# A nanobody against ribonuclease VapC

## The starting design and its pose

The target is ribonuclease VapC from Planctomycetota, possibly a single domain of the protein, and the binder is a nanobody (VHH).

Target sequence: MSDVVVDSSVVAKWFAPEPNSVKARRLLKDVPAAGDRLVILDLAFAEVANAIWNKHRRKLMTRAEAEGSIANLLNSPLHAESAARLLKSAFEIAVKYDRAVYDAMFVALAHDLGIKGVTADEPLYNTTHADFPQIMLLRNWP

Starting design: EVQLVESGGGLVQAGGSLRLSCVASGIDLEDENLAWYRQPPGNERDWVATIIVFIISYADSVKGRFTVSRDNAKNTLYLQMNSLEPEDTATYYCWDKFGNIWGQGTLVTVSS

Predicted structure:
């Protein structure tokens, strides 16, 4: 097994019961157990925190639960990569596939590192996997 | 079915220590998101600590004094409580977040 890129759609599932949360927790267990790293964009921390905040705002999570989730996110074994260094390639991908730059940065990171990228975003997978076969859906994690 | 059973509560003087246990049946604790909560007399349940797979986080009020650990062979979650204060008096519960299963609780009383 190699290092694995994950996006915010995967990481957010560690903190709330959602479809494929079991797969997300399995990925969290498997990759470090193999001695490999979970790699994420630095900007994805804000995206996950916003997802947690929205659950609290919508009364799906108490303030105490949300604060605990933020603490767990910060203690997670995530290796952060700079989004800024990928900006040019991410922009090219965004233009080519008509996707938001934020989504394209995940694809750009996996491509740049030459490793598997796991996402729960099916539209992103469907539009990009033909040209980026290293992109994998979370629900297909073994 | 799935059950969580807490034990180890009791009366302890301020500054003392206790270790709480939460024994699970019907699930493997290694695969779960688990938490310790406490309910002080006459108050709502407060979050104490959470373990997600191997990631552990603590409420600020207990950080540095309480330690969570898990023994997968015994399917048991532990809460080691040191430097106890009267404000730590509460019924302590373990909780399986995704299964929404609570234990019955164990009472900790810290006397001054």
């Amino acid at each position: 097994m190699s290092d694995v890129v994950v996006d915010s759609s995967v990481v957010a599932k560690w903190f709330a019961p959602e479809p494929n949360s079991v797969k997300a927790r399995r990925l969290l267990k498997d990759v470090p157990a193999a001695g490999d790293r979970l790699v994420i964009l630095d900007l994805a921390f804000a995206e996950v925190a916003n997802a947690i905040w929205n659950k609290h705002r919508r009364k799906l999570m108490t303030r105490a639960e949300a604060e605990g989730s933020i603490a767990n996110l910060l203690n997670s074994p995530l290796h952060a990569e700079s989004a800024a260094r990928l900006l040019k390639s991410a922009f090219e991908i965004a233009v080519k596939y008509d996707r938001a730059v934020y989504d394209a940065m995940f694809v750009a990171l996996a491509h740049d590192l030459g490793i598997k990228g796991v996402t729960a975003d099916e539209p992103l997978y469907n539009t990009t996997h033909a040209d980026f076969p290293q992109i994998m859906l979370l629900r297909n994690w073994p | 079915e799935v059950q969580l059973v807490e034990s180890g509560g009791g009366l302890v003087q301020a500054g003392g220590s206790l270790r709480l246990s939460c024994v699970a049946s019907g699930i493997d604790l290694e695969d779960e998101n688990l938490a310790w909560y406490r309910q002080p007399p006459g108050n709502e349940r407060d979050w104490v600590a959470t373990i997600i797979v191997f990631i552990i986080s603590y409420a600020d009020s207990v950080k540095g004094r309480f330690t969570v650990s898990r023994d997968n062979a015994k399917n048991t979650l532990y809460l080691q409580m040191n430097s106890l204060e009267p404000e730590d008096t509460a019924t302590y519960y373990c909780w399986d977040k995704f299964g929404n299963i609570w234990g019955q609780g164990t009472l900790v009383t810290v006397s001054s």

Residues are numbered sequentially along each chain, not by an antibody scheme. All structures and outcomes here are computed, with each design judged on its predicted interface and none by experiment.

The nanobody's CDR2 lays Ile52, Val53, Phe54 and Ile55 across target Phe15, Leu28, Pro32 and Pro77, then runs along the helix carrying Asn72 and Asn75. In CDR1, Glu30 and Asp31 form salt bridges with target Lys29. CDR3 reaches the target's Ala16–Pro17 loop through Phe98, while framework Trp47 rests on target Gly68.

Replacements are always in the binder. Each design is compared with the parent sequence, the best so far, which stays the same unless a design is carried forward.

## CDR2 and the loops on either side

Asp31→Thr + Val53→Leu is predicted to impair binding. In the parent, Asp31 of CDR1 pairs with target Lys29 and hydrogen-bonds to Arg25 through its backbone, while Val53 of CDR2 rests on Leu28 and Lys29. The variant has no reliable pose. Either the lost charge or the longer leucine could be responsible.

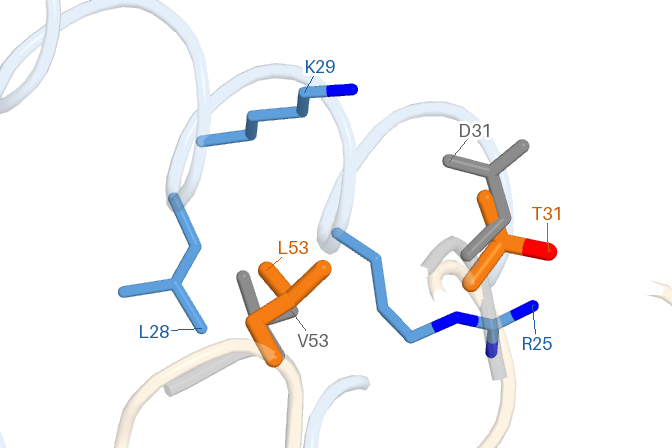
Asp31→Thr + Val53→Leu beside target Arg25, Leu28 and Lys29, with old side chains gray, new ones orange and target residues blue. Dashes in these pictures mark polar contacts in a single prediction; the description keeps to bonds found in a majority of the models.

Ile56→Ala + Ser57→Leu ranks far worse. Within CDR2, the backbone of Ile56 bonds to target Asn75, and Ser57 nestles against Ala71 and Asn72, hydrogen-bonding to both and to Asn75. Leucine offers no side-chain hydrogen bonds and needs more room, a possible reason why the complex becomes uncertain.

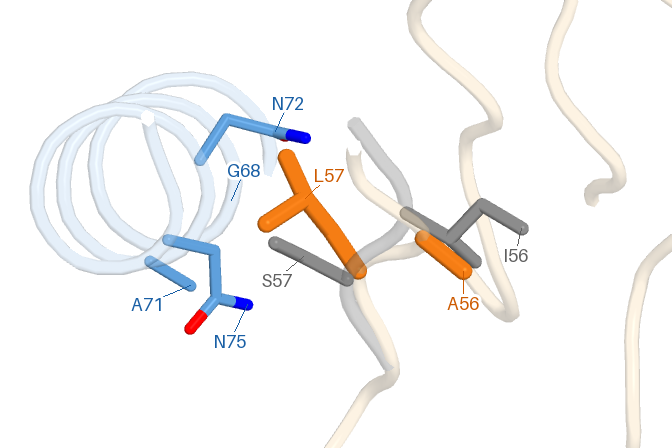
Ile56→Ala + Ser57→Leu laid onto the parent's pose, near target Ala71, Asn72 and Asn75.

Phe54→Gln + Phe98→Trp leaves the modelled interface about level. Position 54 in CDR2 trades packing on target Pro32 and Pro77 for contact with Leu28, including a hydrogen bond to its backbone. In CDR3, tryptophan keeps target Pro17 and Arg25 and adds Val22, but gives up Phe15, Ala16 and Ser21. Hydrogen bonds from binder Asn33 to target Trp14 and from binder Ile55 to target Asn72 also disappear. Gains and losses may cancel, and the parent is retained.

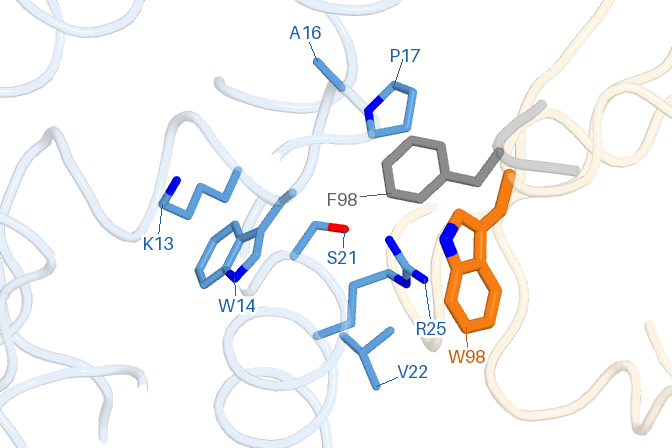
Phe98→Trp among target Ala16, Pro17, Ser21, Val22 and Arg25.

## CDR2 beside Asn72 and Pro77

With Ser57→Leu alone, the modelled interface deteriorates sharply. Serine's close fit against target Ala71 and Asn72 gives way to an unresolved placement. Leucine is therefore enough for a large loss, and the role of the earlier Ile56→Ala remains unknown.

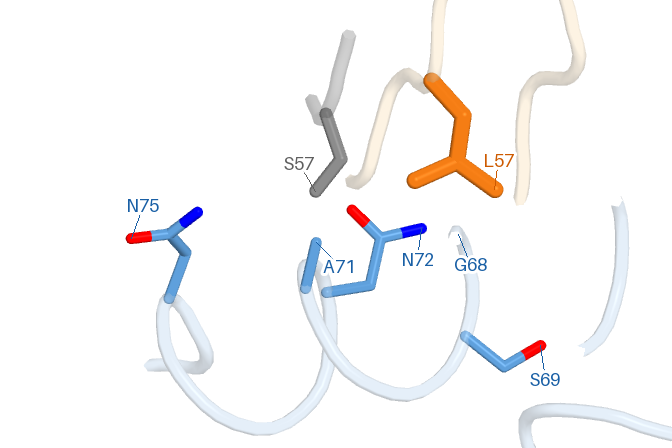
Ser57→Leu facing target Ala71, Asn72 and Asn75.

Phe54→Pro comes out behind in the prediction. The aromatic ring that covered target Pro32 and Pro77 is gone, and no trustworthy pose emerges. Proline is smaller and restricts the backbone, so it may distort CDR2.

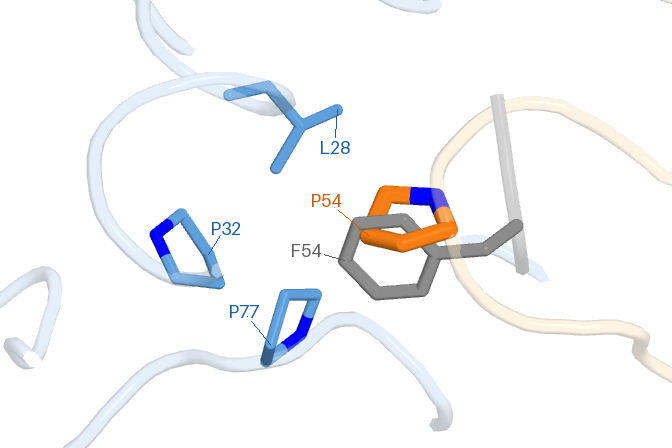
Phe54→Pro near target Leu28, Pro32 and Pro77.

Ser57→Asn is inferior by the score. Asparagine could in principle hydrogen-bond to target Asn72 and Asn75 as serine does, yet the binder is not placed with confidence. Polarity alone seems insufficient, perhaps because the amide is too large.

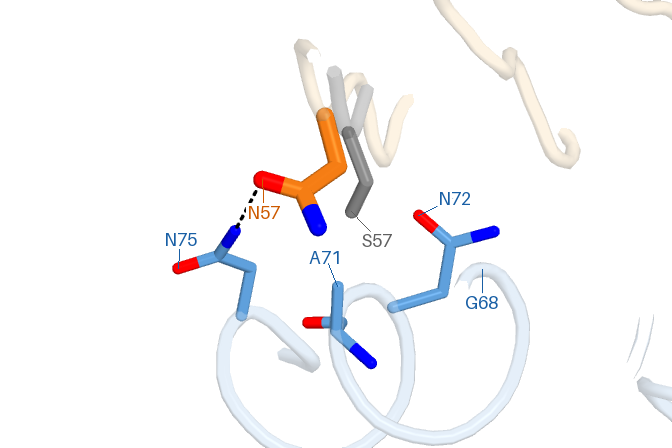
Ser57→Asn next to target Ala71, Asn72 and Asn75.

## The Arg25 helix and the hydrophobic patch

Asp31→Arg + Phe98→His is predicted to impair binding severely. Arginine puts a positive charge where aspartate paired with target Lys29, close to Arg25. Histidine is more polar than the phenylalanine that lay on target Phe15, Ala16 and Pro17. Repulsion and poorer packing are both plausible, but the pose is too uncertain to tell.

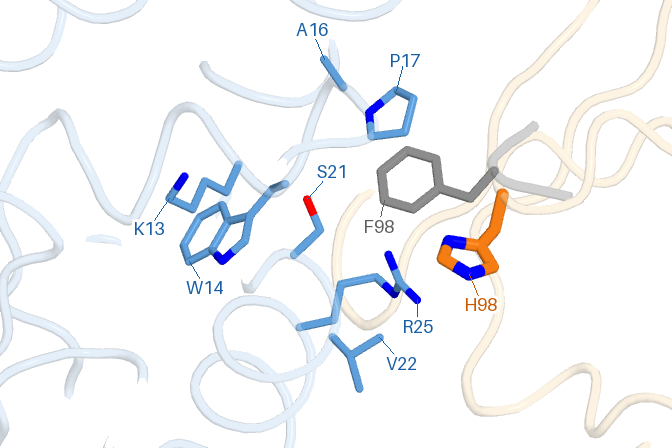
Phe98→His laid onto the parent's pose, near target Ala16, Pro17, Ser21 and Arg25.

The design with Phe54→Asp + Ile56→Thr ranks worse and has no dependable pose. Aspartate brings a charge to the site between target Pro32 and Pro77, where desolvating it would probably be costly. Threonine could keep the backbone bond from position 56 to target Asn75, though its effect is not isolated.

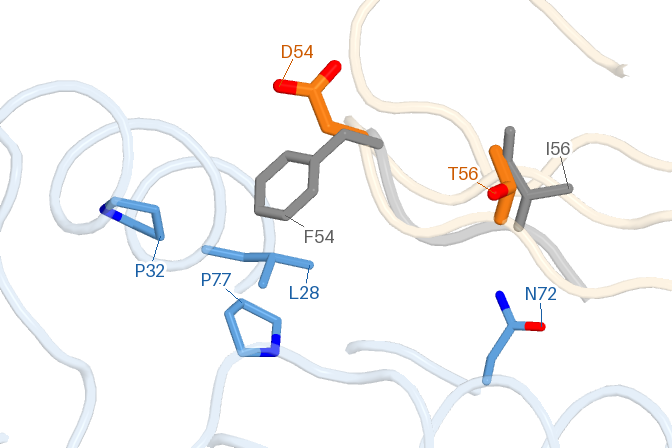
Phe54→Asp + Ile56→Thr with target Leu28, Pro32, Asn72 and Pro77.

Thr50→Tyr + Ile55→His falls far behind in the prediction. Thr50 of CDR2 only grazes target Asn72, whereas Ile55 fits among Leu28, Asn72, Asn75, Ser76 and Pro77. The variant finds no settled position. A flat, polar histidine may fill isoleucine's site badly, or tyrosine may crowd the helix.

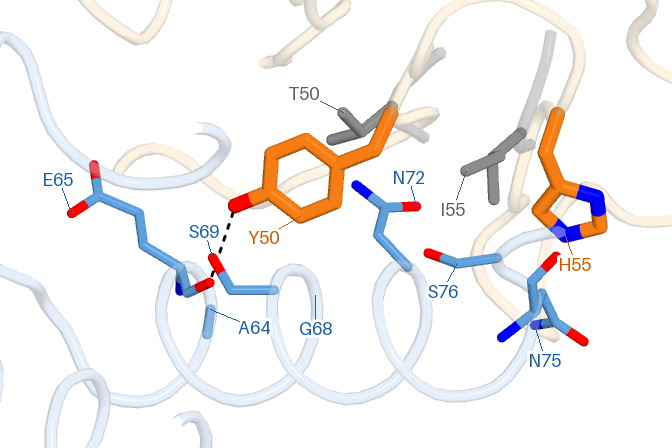
Thr50→Tyr + Ile55→His along target Glu65, Gly68, Asn72, Asn75 and Ser76.

## CDR2 between the target's helices

Ser57→Lys is markedly inferior by the score. A long, charged side chain replaces the serine tucked against target Ala71 and Asn72, and the pose becomes unreliable. As with leucine and asparagine, lack of space is a likely cause.

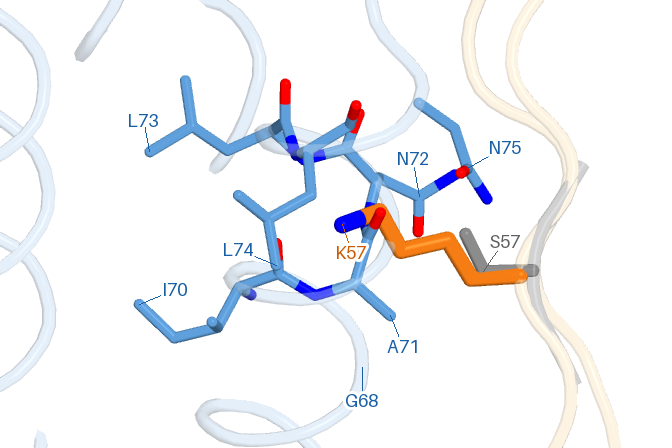
Ser57→Lys laid onto the parent's pose, against target Ala71, Asn72 and Asn75.

Under Ile52→Gln + Phe54→Leu, the modelled interface deteriorates greatly. Ile52 packs against target Phe15 and Asn72, and glutamine makes that position polar. Leucine keeps position 54 hydrophobic but offers less surface to the two target prolines. With no credible complex, their shares cannot be separated.

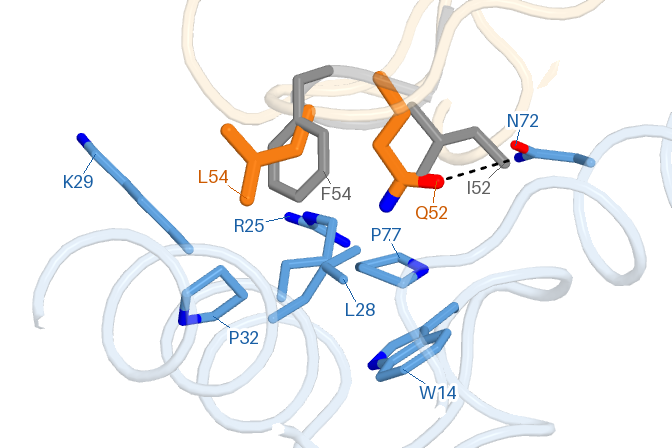
Ile52→Gln + Phe54→Leu amid target Trp14, Leu28, Pro32, Asn72 and Pro77.

Ser57→His + Trp95→Arg ranks much worse, without a well-defined pose. Histidine puts a ring into serine's small space by target Ala71 and Asn72. Trp95 of CDR3 lies on target Glu65, and although arginine could pair with that acid, any such benefit fails to offset the loss.

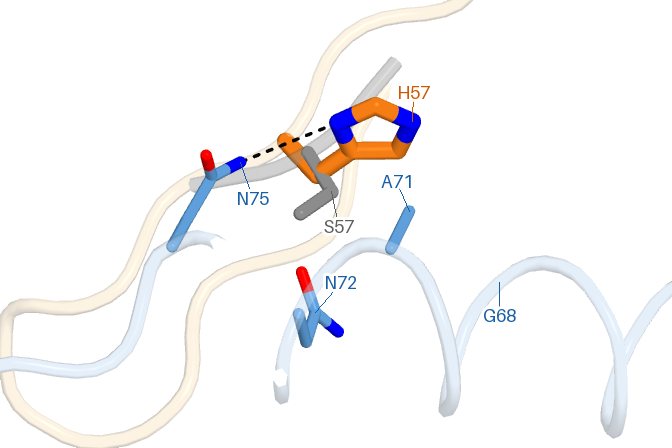
Ser57→His beside target Gly68, Ala71, Asn72 and Asn75.

## Around Leu28 and Lys29

Glu30→Arg + Phe54→Gly is predicted to weaken binding greatly. The first replacement turns a salt bridge with target Lys29 into a meeting of like charges, and the second removes the side chain covering Pro32 and Pro77. Either might explain the ill-defined complex.

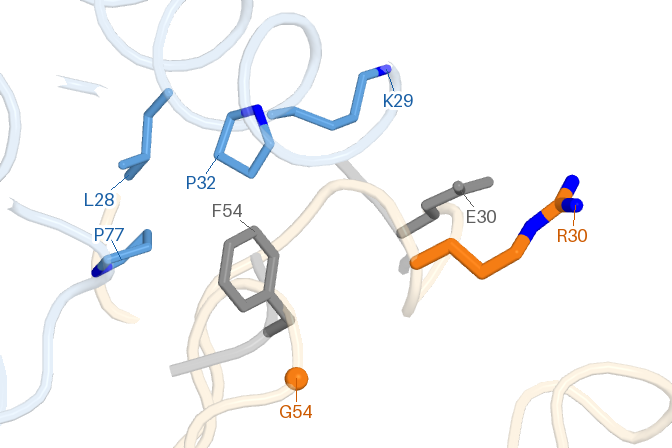
Glu30→Arg + Phe54→Gly near target Leu28, Lys29, Pro32 and Pro77.

Val53→Phe comes out far behind in the prediction. Valine sits against target Leu28 and Lys29, while phenylalanine yields no convincing pose. Both are hydrophobic, which points to size or shape as the problem and fits the earlier result involving leucine.

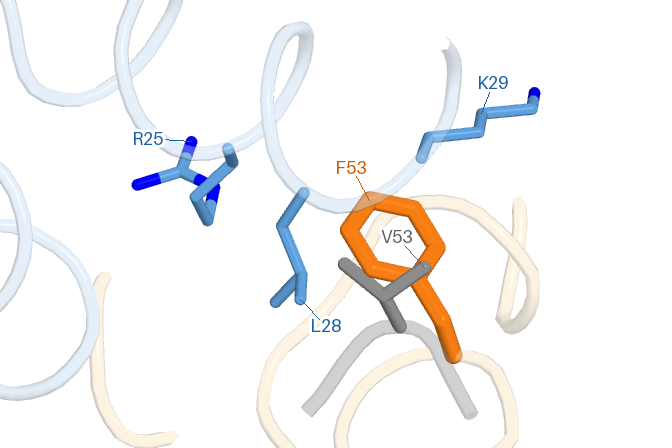
Val53→Phe against target Arg25, Leu28 and Lys29.

## The Glu65–Asn75 helix and the CDR1 edge

Ser57→Ala is predicted to improve binding greatly. Alanine keeps the packing on target Ala71 and Asn72 but loses serine's hydrogen bonds. Elsewhere, binder Thr50 gains a backbone bond to target Asn72, and binder Val53 reaches Arg25. Since every larger residue tried at position 57 fared worse, small size appears to matter more than hydrogen bonding, perhaps by letting CDR2 settle closer. This design becomes the parent sequence.

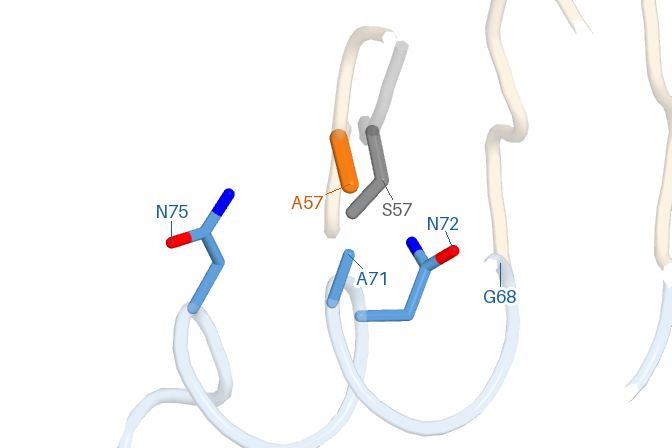
Ser57→Ala facing target Gly68, Ala71, Asn72 and Asn75.

Asp31→Glu + Thr50→His ranks far better. Asp31, which in this parent holds only its backbone bond to target Arg25, becomes a glutamate that scarcely reaches that residue. His50 keeps the backbone bond to target Asn72 and lies on Glu65 and Gly68, where glycine's lack of a side chain may leave room for a ring. Binder Trp47 adds contacts with target Ala64 and Glu67, and binder Ile52 with Trp14. The contacts suggest histidine drives the gain, but it is not tested alone. Both replacements are carried forward.

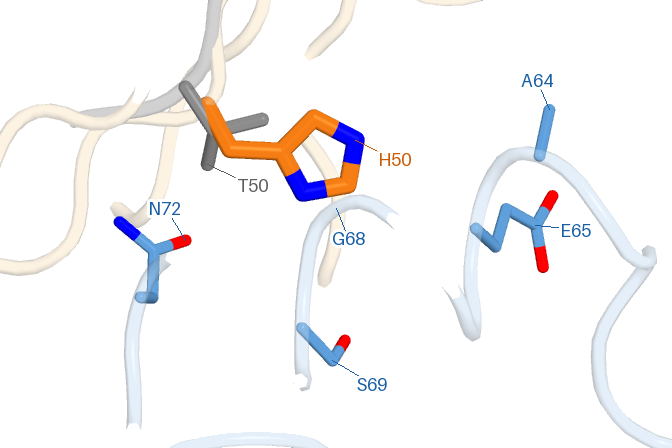
Thr50→His over target Glu65, Gly68 and Asn72.

With Glu31→Asp + Asn33→Gly, the modelled interface improves. The restored aspartate regains its backbone bond to target Arg25 and its salt bridge with Lys29. Gly33, also in CDR1, loses asparagine's bond to the target Trp14 backbone and makes no steady contact, while binder Phe98 shifts from target Phe15 to Trp14. Glycine's flexibility may help aspartate into place, though neither effect is isolated. This is the new parent sequence.

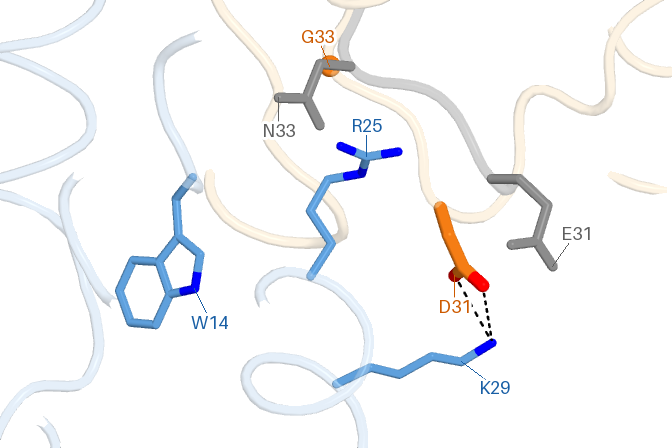
Glu31→Asp + Asn33→Gly near target Trp14, Arg25 and Lys29.

His50→Arg + Val53→Phe is far inferior by the score, and its pose is uncertain. Arginine replaces the ring lying on target Glu65 and Gly68, and phenylalanine replaces the valine against Arg25, Leu28 and Lys29. Val53→Phe alone caused a large loss in the starting design, so this says little about arginine.

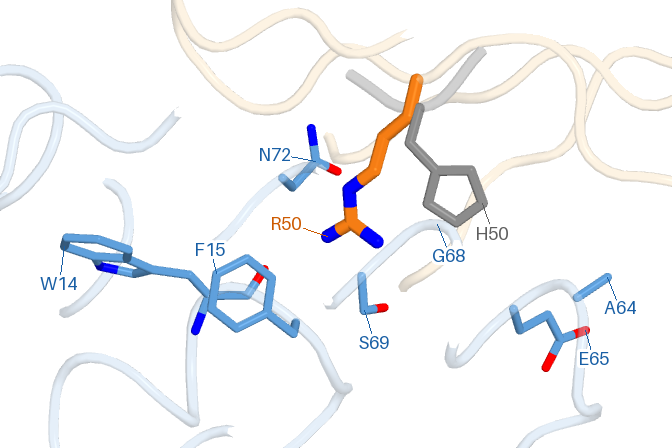
His50→Arg laid onto the parent's pose, near target Glu65, Gly68 and Asn72.

## What the target wants from a binder

The best design combines Asn33→Gly + Thr50→His + Ser57→Ala, with position 31 back at aspartate. It ranks far better than the start, and its interface is predicted with confidence.

Final design: EVQLVESGGGLVQAGGSLRLSCVASGIDLEDEGLAWYRQPPGNERDWVAHIIVFIIAYADSVKGRFTVSRDNAKNTLYLQMNSLEPEDTATYYCWDKFGNIWGQGTLVTVSS

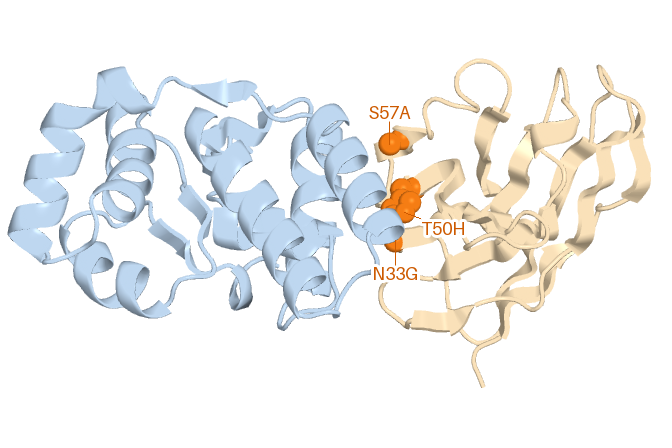
The whole final complex, with the target pale blue, the binder pale orange and side chains that differ from the start as orange spheres.

The predictions favor an interface carried by CDR2. Binder position 57 needs a very small side chain against target Ala71 and Asn72, with alanine ahead of serine. Position 53 suits a compact valine beside target Leu28 and Lys29. The best design keeps hydrophobic Ile52, Phe54 and Ile55 over target Phe15, Leu28, Pro32 and Pro77, although glutamine at 54 is tolerated alongside Phe98→Trp.

Around this core, the predictions favor acidic residues at binder positions 30 and 31 facing target Lys29, His50 and Trp47 along the Gly68 helix, and a large aromatic at 98 near target Pro17. Position 33 can be glycine. These preferences are less certain because they rest on paired replacements or on contacts alone.

The clearest things to avoid are anything larger than serine at 57, phenylalanine at 53 and proline at 54. Paired replacements also argue against positive charge opposite target Lys29 and polar residues at 52 or 55.